# Design review: a minibinder for exodeoxyribonuclease 7 small subunit

The target was the exodeoxyribonuclease 7 small subunit from unclassified Candidatus Epulonipiscium.

Target sequence: MSKKISFEENLRNLENIVNELALGNITLDDTVEKYKKGMDFAAKCSKELQKAEAEINIYMNEQFVPFKDEVSGLS

Starting binder: MSEIEEAKEILDKIIGRFFEAIGKKLLRNSPDKDPKRIEAIFDLLEEHGSDNDEAGKLIKEYKEKFKKLQ

Predicted starting complex, target first:
Amino acid sequence: MSKKISFEENLRNLENIVNELALGNITLDDTVEKYKKGMDFAAKCSKELQKAEAEINIYMNEQFVPFKDEVSGLS
Amino acid sequence: MSEIEEAKEILDKIIGRFFEAIGKKLLRNSPDKDPKRIEAIFDLLEEHGSDNDEAGKLIKEYKEKFKKLQ
């Protein structure tokens, strides 16, 4: 629950930075700062998705692709 | 699984828009202000964009446009 909210918040923050970049006449220094912040938000979003995907893959492997000891015992 | 795949697609699109917006701002700011600093920033964008094939292509195109304006 809190992890899903964190992903959506980080994604929204990244989109806000995109909009800020598109709208104003900003300095080069401001552009660099927004680049750094945007990369941080993008990395956080990617990390949350990697965690969620890894958890699903572990669960699926335990349910549908049995551990090697279990396969050996059956055949 | 479709929720994670949908979220990945949304994130990839926004990251692409982010790199595009950065590249456009660098191009618009570049000819008269600090071309060495801007080229260094393009180099950093290429390094970070290498993890996203579409972002990397966009940044490479914008860097080439920047060099032609010089």
């Amino acid at each position: 629950m809190s992890k899903k909210i964190s992903f959506e918040e980080n994604l929204r923050n990244l989109e806000n930075i995109v909009n800020e970049l598109a709208l104003g006449n900003i300095t080069l220094d401001d552009t660099v700062e927004k680049y750094k912040k945007g990369m941080d938000f993008a990395a956080k979003c990617s990390k949350e998705l990697q965690k969620a995907e890894a958890e699903i893959n572990i669960y699926m492997n335990e349910q549908f692709v049995p551990f090697k000891d279990e396969v050996s015992g059956l055949s | 699984m479709s929720e994670i795949e949908e979220a990945k697609e949304i994130l990839d699109k926004i990251i692409g828009r982010f790199f595009e917006a950065i590249g456009k701002k660098l191009l618009r700011n570049s000819p008269d202000k600090d071309p060495k600093r801007i080229e260094a920033i393009f180099d950093l964008l290429e390094e970070h964009g290498s993890d996203n094939d579409e972002a990397g292509k966009l940044i490479k195109e914008y860097k080439e446009k920047f060099k032609k304006l010089q």

All structures and binding outcomes here are computed predictions, and none was measured in an assay.

## F18R/N29F

With F18R/N29F in place, predicted binding fell far below that of the starting design, the first incumbent. Binder Phe18 had packed against a broad, largely nonpolar target surface: Leu14, Ile17, Val18, Leu21, Tyr35, Gly38 and Met39. Binder Asn29 had been peripheral. The variant had no reliable pose, plausibly because arginine brought a charge to that surface.

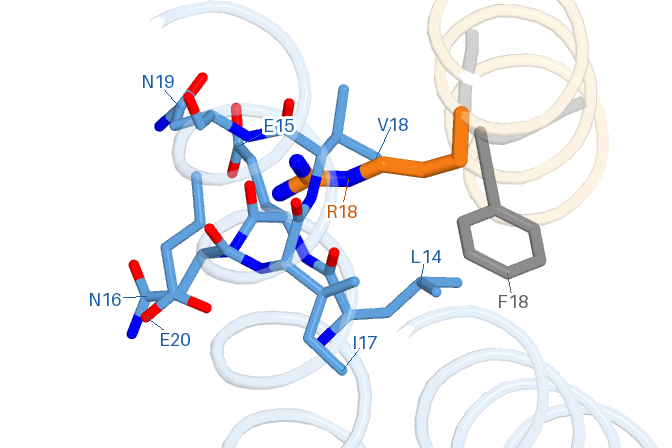
F18R laid onto the earlier pose near target Leu14, Ile17 and Val18, with the old side chain gray, the new one orange and target residues blue. Each close-up shows one of several predicted models, with close polar atoms joined by dashes; the discussion ignores those that don't recur across predictions.

## A21P/L44V

The A21P/L44V variant's predicted affinity was far lower than the incumbent's. Binder Ala21 had rested on target Leu21, while binder Leu44 had only grazed target Tyr35. No dependable pose emerged. Proline lacks a backbone amide hydrogen and may have disrupted the first helix.

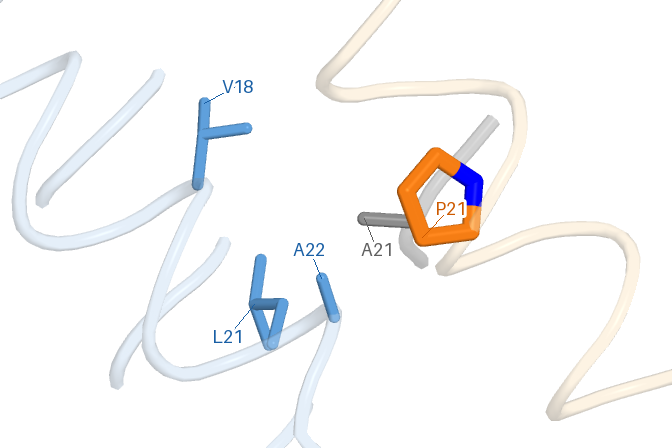
A21P beside target Val18, Leu21 and Ala22.

## I10W/K25T

The I10W/K25T variant and the incumbent were predicted to bind about equally. Binder Trp10 packed on target Leu11, which isoleucine had only brushed. Binder Thr25 stayed against target Ile26 and Thr31 but lost lysine's hydrogen bond to the target Leu21 backbone. Neither edit was kept.

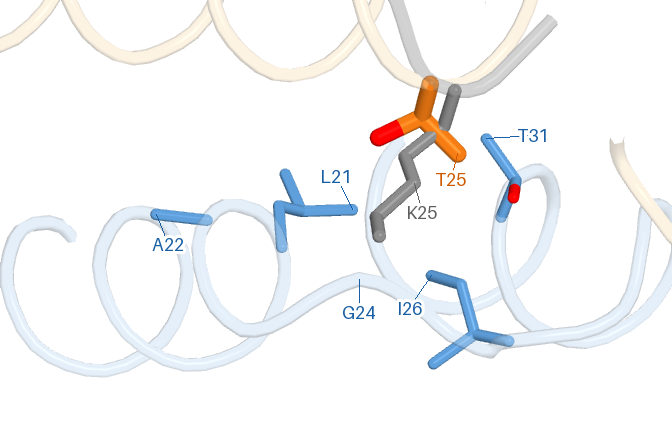
K25T near target Leu21, Ile26 and Thr31.

## K8Y/K25N/I41L/L45M

K8Y/K25N/I41L/L45M improved predicted target engagement, and the variant became the incumbent. Binder Tyr8 still lay on target Leu49, replacing a salt bridge to Glu53 with a hydrogen bond. Binder Asn25 preserved the hydrogen bond to the target Leu21 backbone. On the second helix, Leu41 traded target Leu28 for Tyr35, while Met45 stayed on that ring.

Binder Phe19 also gained target Tyr35, and binder Ile22 and Leu26 reached Thr31. Fuller packing there may have helped, though no edit was isolated.

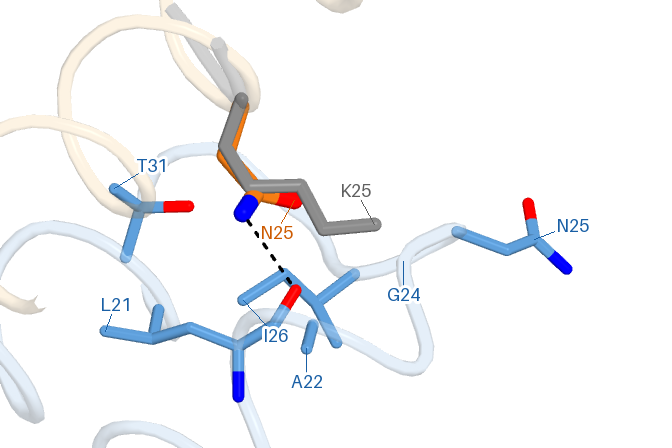
K25N near target Leu21, Gly24, Ile26 and Thr31.

## R17S/F18L/R37T/M45T

For R17S/F18L/R37T/M45T, modelled affinity decreased sharply from the incumbent's. Binder Leu18 retained only target Val18 and Gly38 from phenylalanine's wide footprint. Binder Ser17 scarcely reached target Val18, and Thr37 lost the salt bridge to target Asp29. Binder Thr45 gained a hydrogen bond to target Tyr35, but His48 lost its own. Reduced nonpolar coverage was a likely contributor.

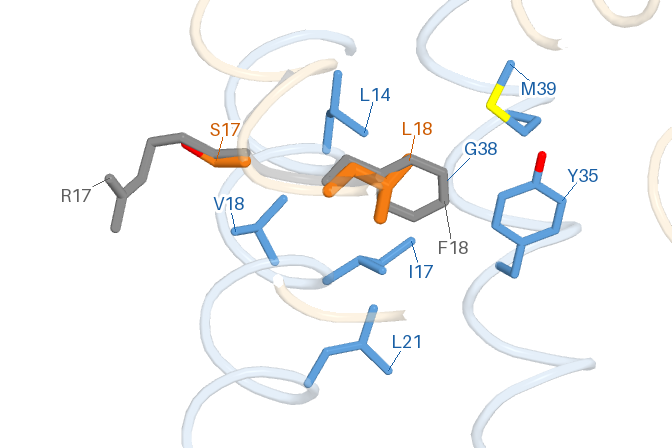
F18L and R17S facing target Leu14, Val18, Leu21, Tyr35 and Met39.

## R17K/N29L

With R17K/N29L in place, predicted binding stayed roughly level, and the incumbent stood. Binder Lys17 had less contact with target Val18 than arginine did. Binder Leu29 exchanged a hydrogen bond to the target Ile26 backbone for packing on Thr27 and Leu28.

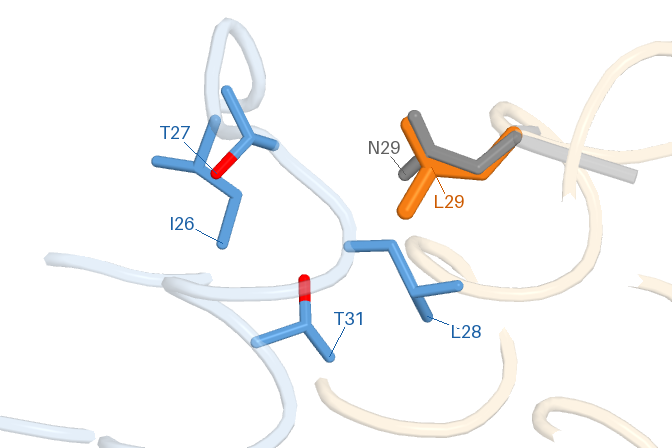
N29L beside target Ile26, Thr27 and Leu28.

## I10R/F18M

The I10R/F18M variant's computed affinity was about the same as the incumbent's, so it was not adopted. Binder Arg10 added a salt bridge to target Glu8 and packed on Leu11. Binder Met18 lost target Leu14, Ile17 and Leu21 but held Val18, Tyr35, Gly38 and Met39. Flexible methionine seemed to cover this surface better than leucine had, though Arg10 may have masked a cost.

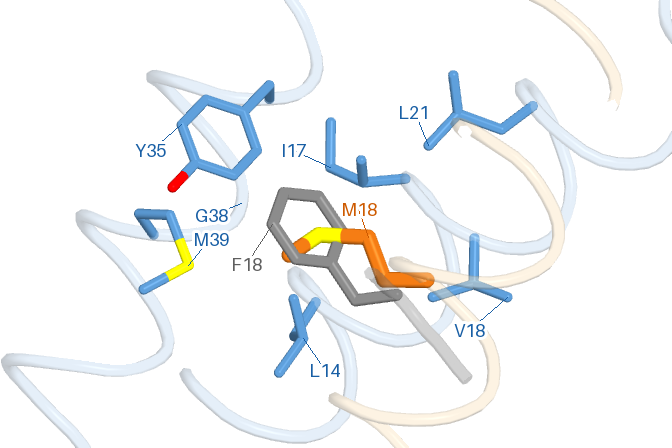
F18M facing target Val18, Tyr35, Gly38 and Met39.

## L11F/I15V

The L11F/I15V variant was expected to bind much like the incumbent, which remained. Binder Phe11 extended leucine's contact with target Cys45 to Ala42, Ser46 and Leu49. However, the smaller binder Val15 nearly let go of target Ala42, and binder Ala7 lost Leu49. Gains and losses may have cancelled.

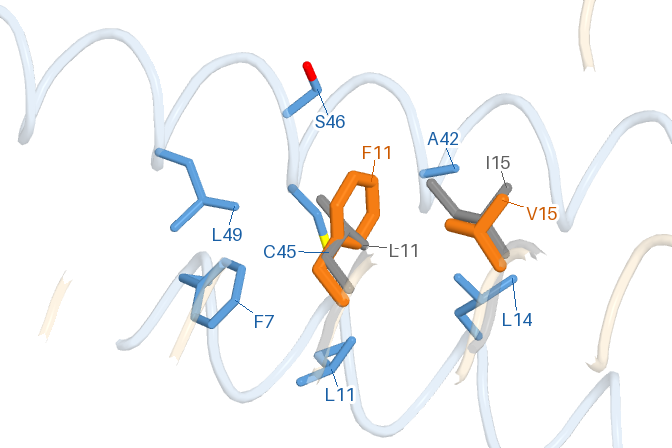
L11F and I15V near target Ala42, Cys45, Ser46 and Leu49.

## I14V/H48D

Predicted target engagement improved with I14V/H48D, and both edits were carried forward. Binder Val14 packed on target Leu11, Leu14 and Glu15, as isoleucine had. Binder Asp48 kept histidine's hydrogen bond to target Tyr35 and its contact with Met39, while binder Leu41 lost Val32. A carboxylate is a good acceptor for a tyrosine hydroxyl, but the contacts did not explain the gain.

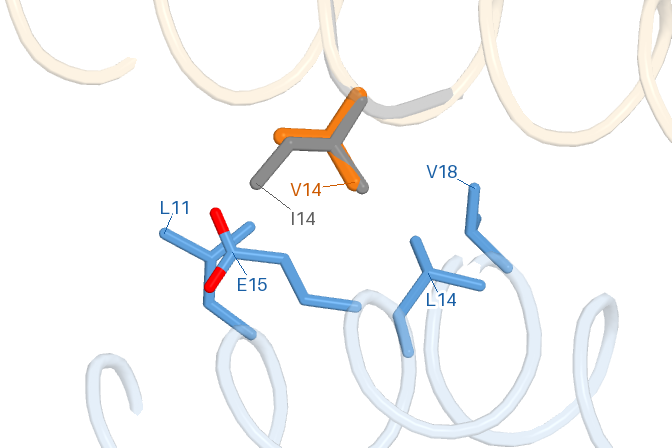
I14V beside target Leu11, Leu14 and Glu15.

## F19H/I38L

For F19H/I38L, predicted affinity decreased relative to the incumbent. Binder Phe19 had packed on target Tyr35 and Met39, which His19 hardly reached. Binder Leu38 kept isoleucine's contact with target Leu28. The smaller, more polar ring at position 19 was therefore the likelier cause.

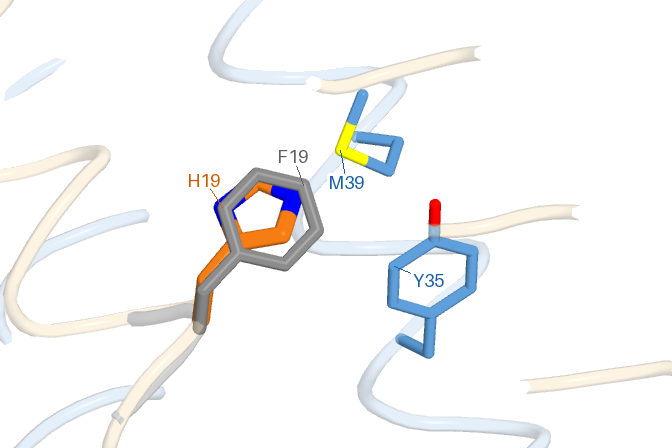
F19H beside target Tyr35 and Met39.

## M1Y/I22H/L26Y/R28H

With M1Y/I22H/L26Y/R28H in place, predicted binding fell steeply, and no trustworthy pose was found. Binder Ile22 had sat among target Leu21, Thr31 and Tyr35, with binder Leu26 also on Thr31. Binder Met1 had touched target Ile56, and Arg28 had been marginal. Polar rings at 22 and 26 may have fitted poorly where aliphatic side chains had packed.

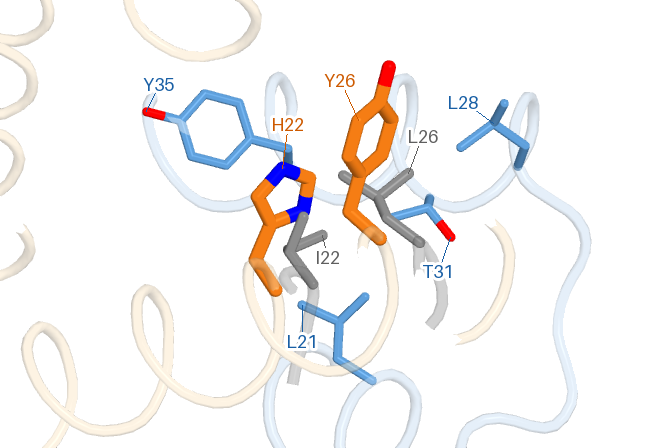
I22H and L26Y near target Leu21, Leu28, Thr31 and Tyr35.

## I22L/L41K

The I22L/L41K variant's modelled affinity was far lower than the incumbent's. Binder Leu22 kept target Tyr35 but lost Leu21 and Thr31, and binder Lys41 left Tyr35 for Leu28. Binder Phe19 also lost Tyr35, and Arg37 lost its salt bridge. New contacts from binder Leu58 and Ile59 suggested a rearranged interface, which either the altered branching or the added charge could have caused.

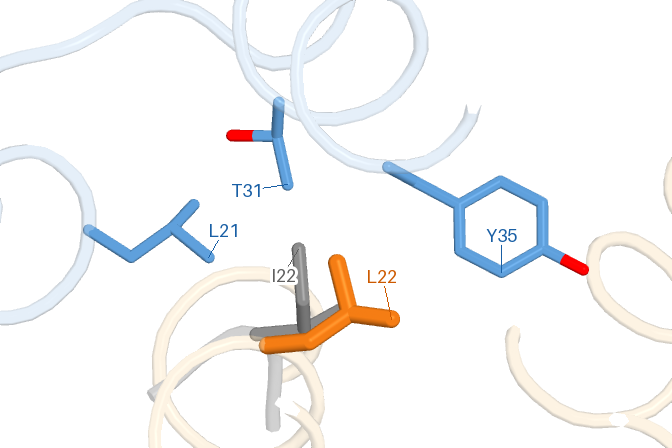
I22L among target Leu21, Thr31 and Tyr35.

## I4T/I15S

The I4T/I15S variant and the incumbent were predicted to bind similarly, and the incumbent stayed. Binder Thr4 touched target Glu53 in place of Ala52 and Ile56, while binder Ser15 largely withdrew from Ala42. Both positions accepted small polar residues, suggesting that their nonpolar contacts contributed little.

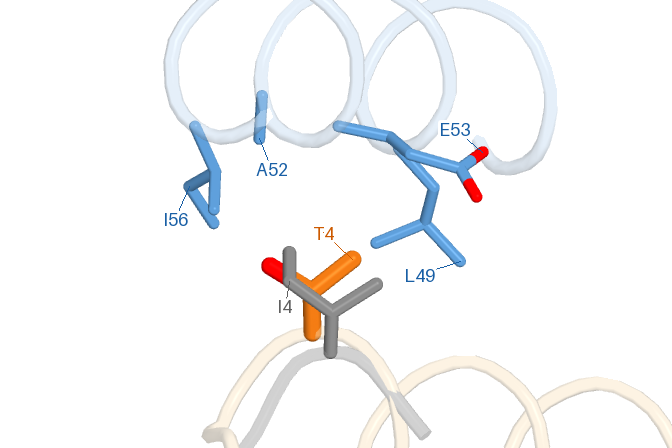
I4T near target Ala52, Glu53 and Ile56.

## I4V/I15V

With I4V/I15V, predicted target engagement was comparable to the incumbent's, and neither edit was retained. Binder Val4 only skimmed target Ala52 and Ile56, and binder Val15 likewise loosened from Ala42. Side-chain size again seemed to matter little at these positions.

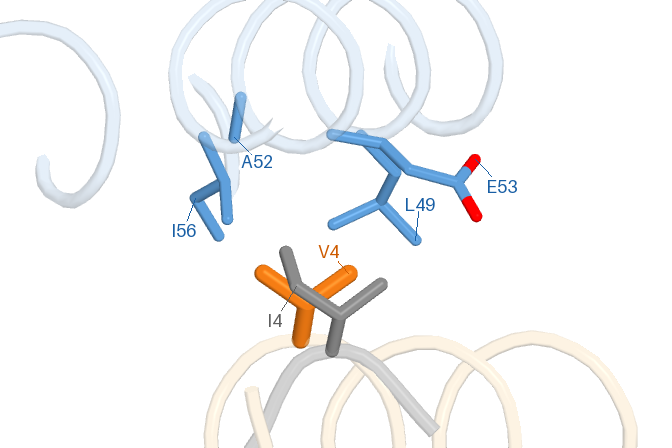
I4V near target Leu49, Ala52 and Ile56.

## L11Y/R28K

For L11Y/R28K, computed affinity roughly matched that of the incumbent, which was kept. Binder Leu11 had touched target Cys45 and Ser46, whereas Tyr11 packed on Phe7, Ala42, Cys45 and Leu49 and hydrogen-bonded to the Ala42 backbone. Binder Lys28 remained marginal. As with Phe11, neighboring binder residues Ala7 and Ile15's position lost packing, so the ring may simply have taken over their share.

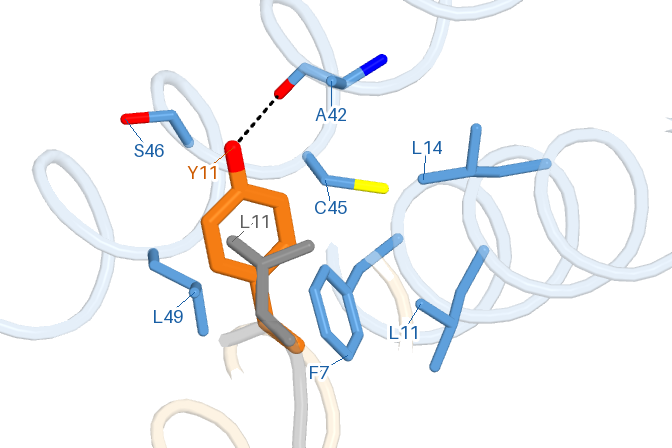
L11Y among target Phe7, Ala42, Cys45 and Leu49.

## N29L/S30A

With N29L/S30A in place, predicted binding rose, and the variant became the incumbent. Binder Leu29 gave up the hydrogen bond to the target Ile26 backbone and packed on Leu28. Binder position 30 made no lasting target contact before or after, though alanine may have stabilized the helix. N29L had given no gain alongside R17K on an earlier incumbent, so neither edit could be credited alone.

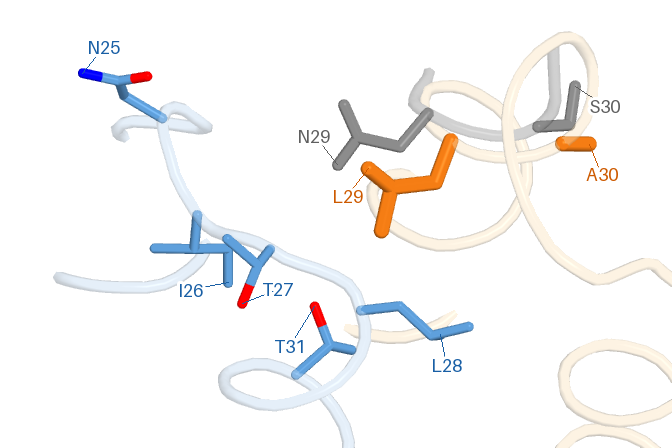
N29L and S30A near target Ile26, Thr27 and Leu28.

## The resulting design

The best design carried K8Y/I14V/K25N/N29L/S30A/I41L/L45M/H48D. It had a confidently modelled interface and was predicted to bind far better than the start.

Final binder: MSEIEEAYEILDKVIGRFFEAIGKNLLRLAPDKDPKRIEALFDLMEEDGSDNDEAGKLIKEYKEKFKKLQ

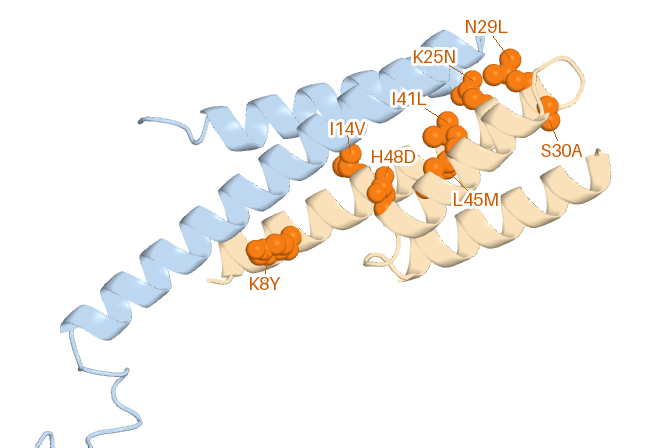
The final complex, with the target pale blue, the binder pale orange and side chains that differ from the start shown as orange spheres.

## What the target wants from a binder

The predictions favored nonpolar coverage of the target surface around Leu21, Tyr35 and Met39. Binder Phe18 had the broadest footprint, supported by Phe19, Ala21 and Ile22, and methionine was the only replacement at 18 seen in a variant that held level. From the second helix, binder Leu41, Leu44 and Met45 packed on target Tyr35, with Asp48 hydrogen-bonding to it.

Around that center, the favored designs placed a hydrogen-bonding Asn25 by the target Leu21 backbone, Leu29 on target Leu28, Arg37 opposite target Asp29, Val14 on target Leu11 and Leu14, and Tyr8 by target Leu49 and Glu53. Binder positions 4 and 15 tolerated smaller residues, and 10 and 11 larger ones, without predicted benefit.

The predictions disfavored variants with charge at binder position 18 or 41, histidine at 19 or 22, leucine at 18 or 22, or proline at 21. Each came with other edits, so these cautions are inferences.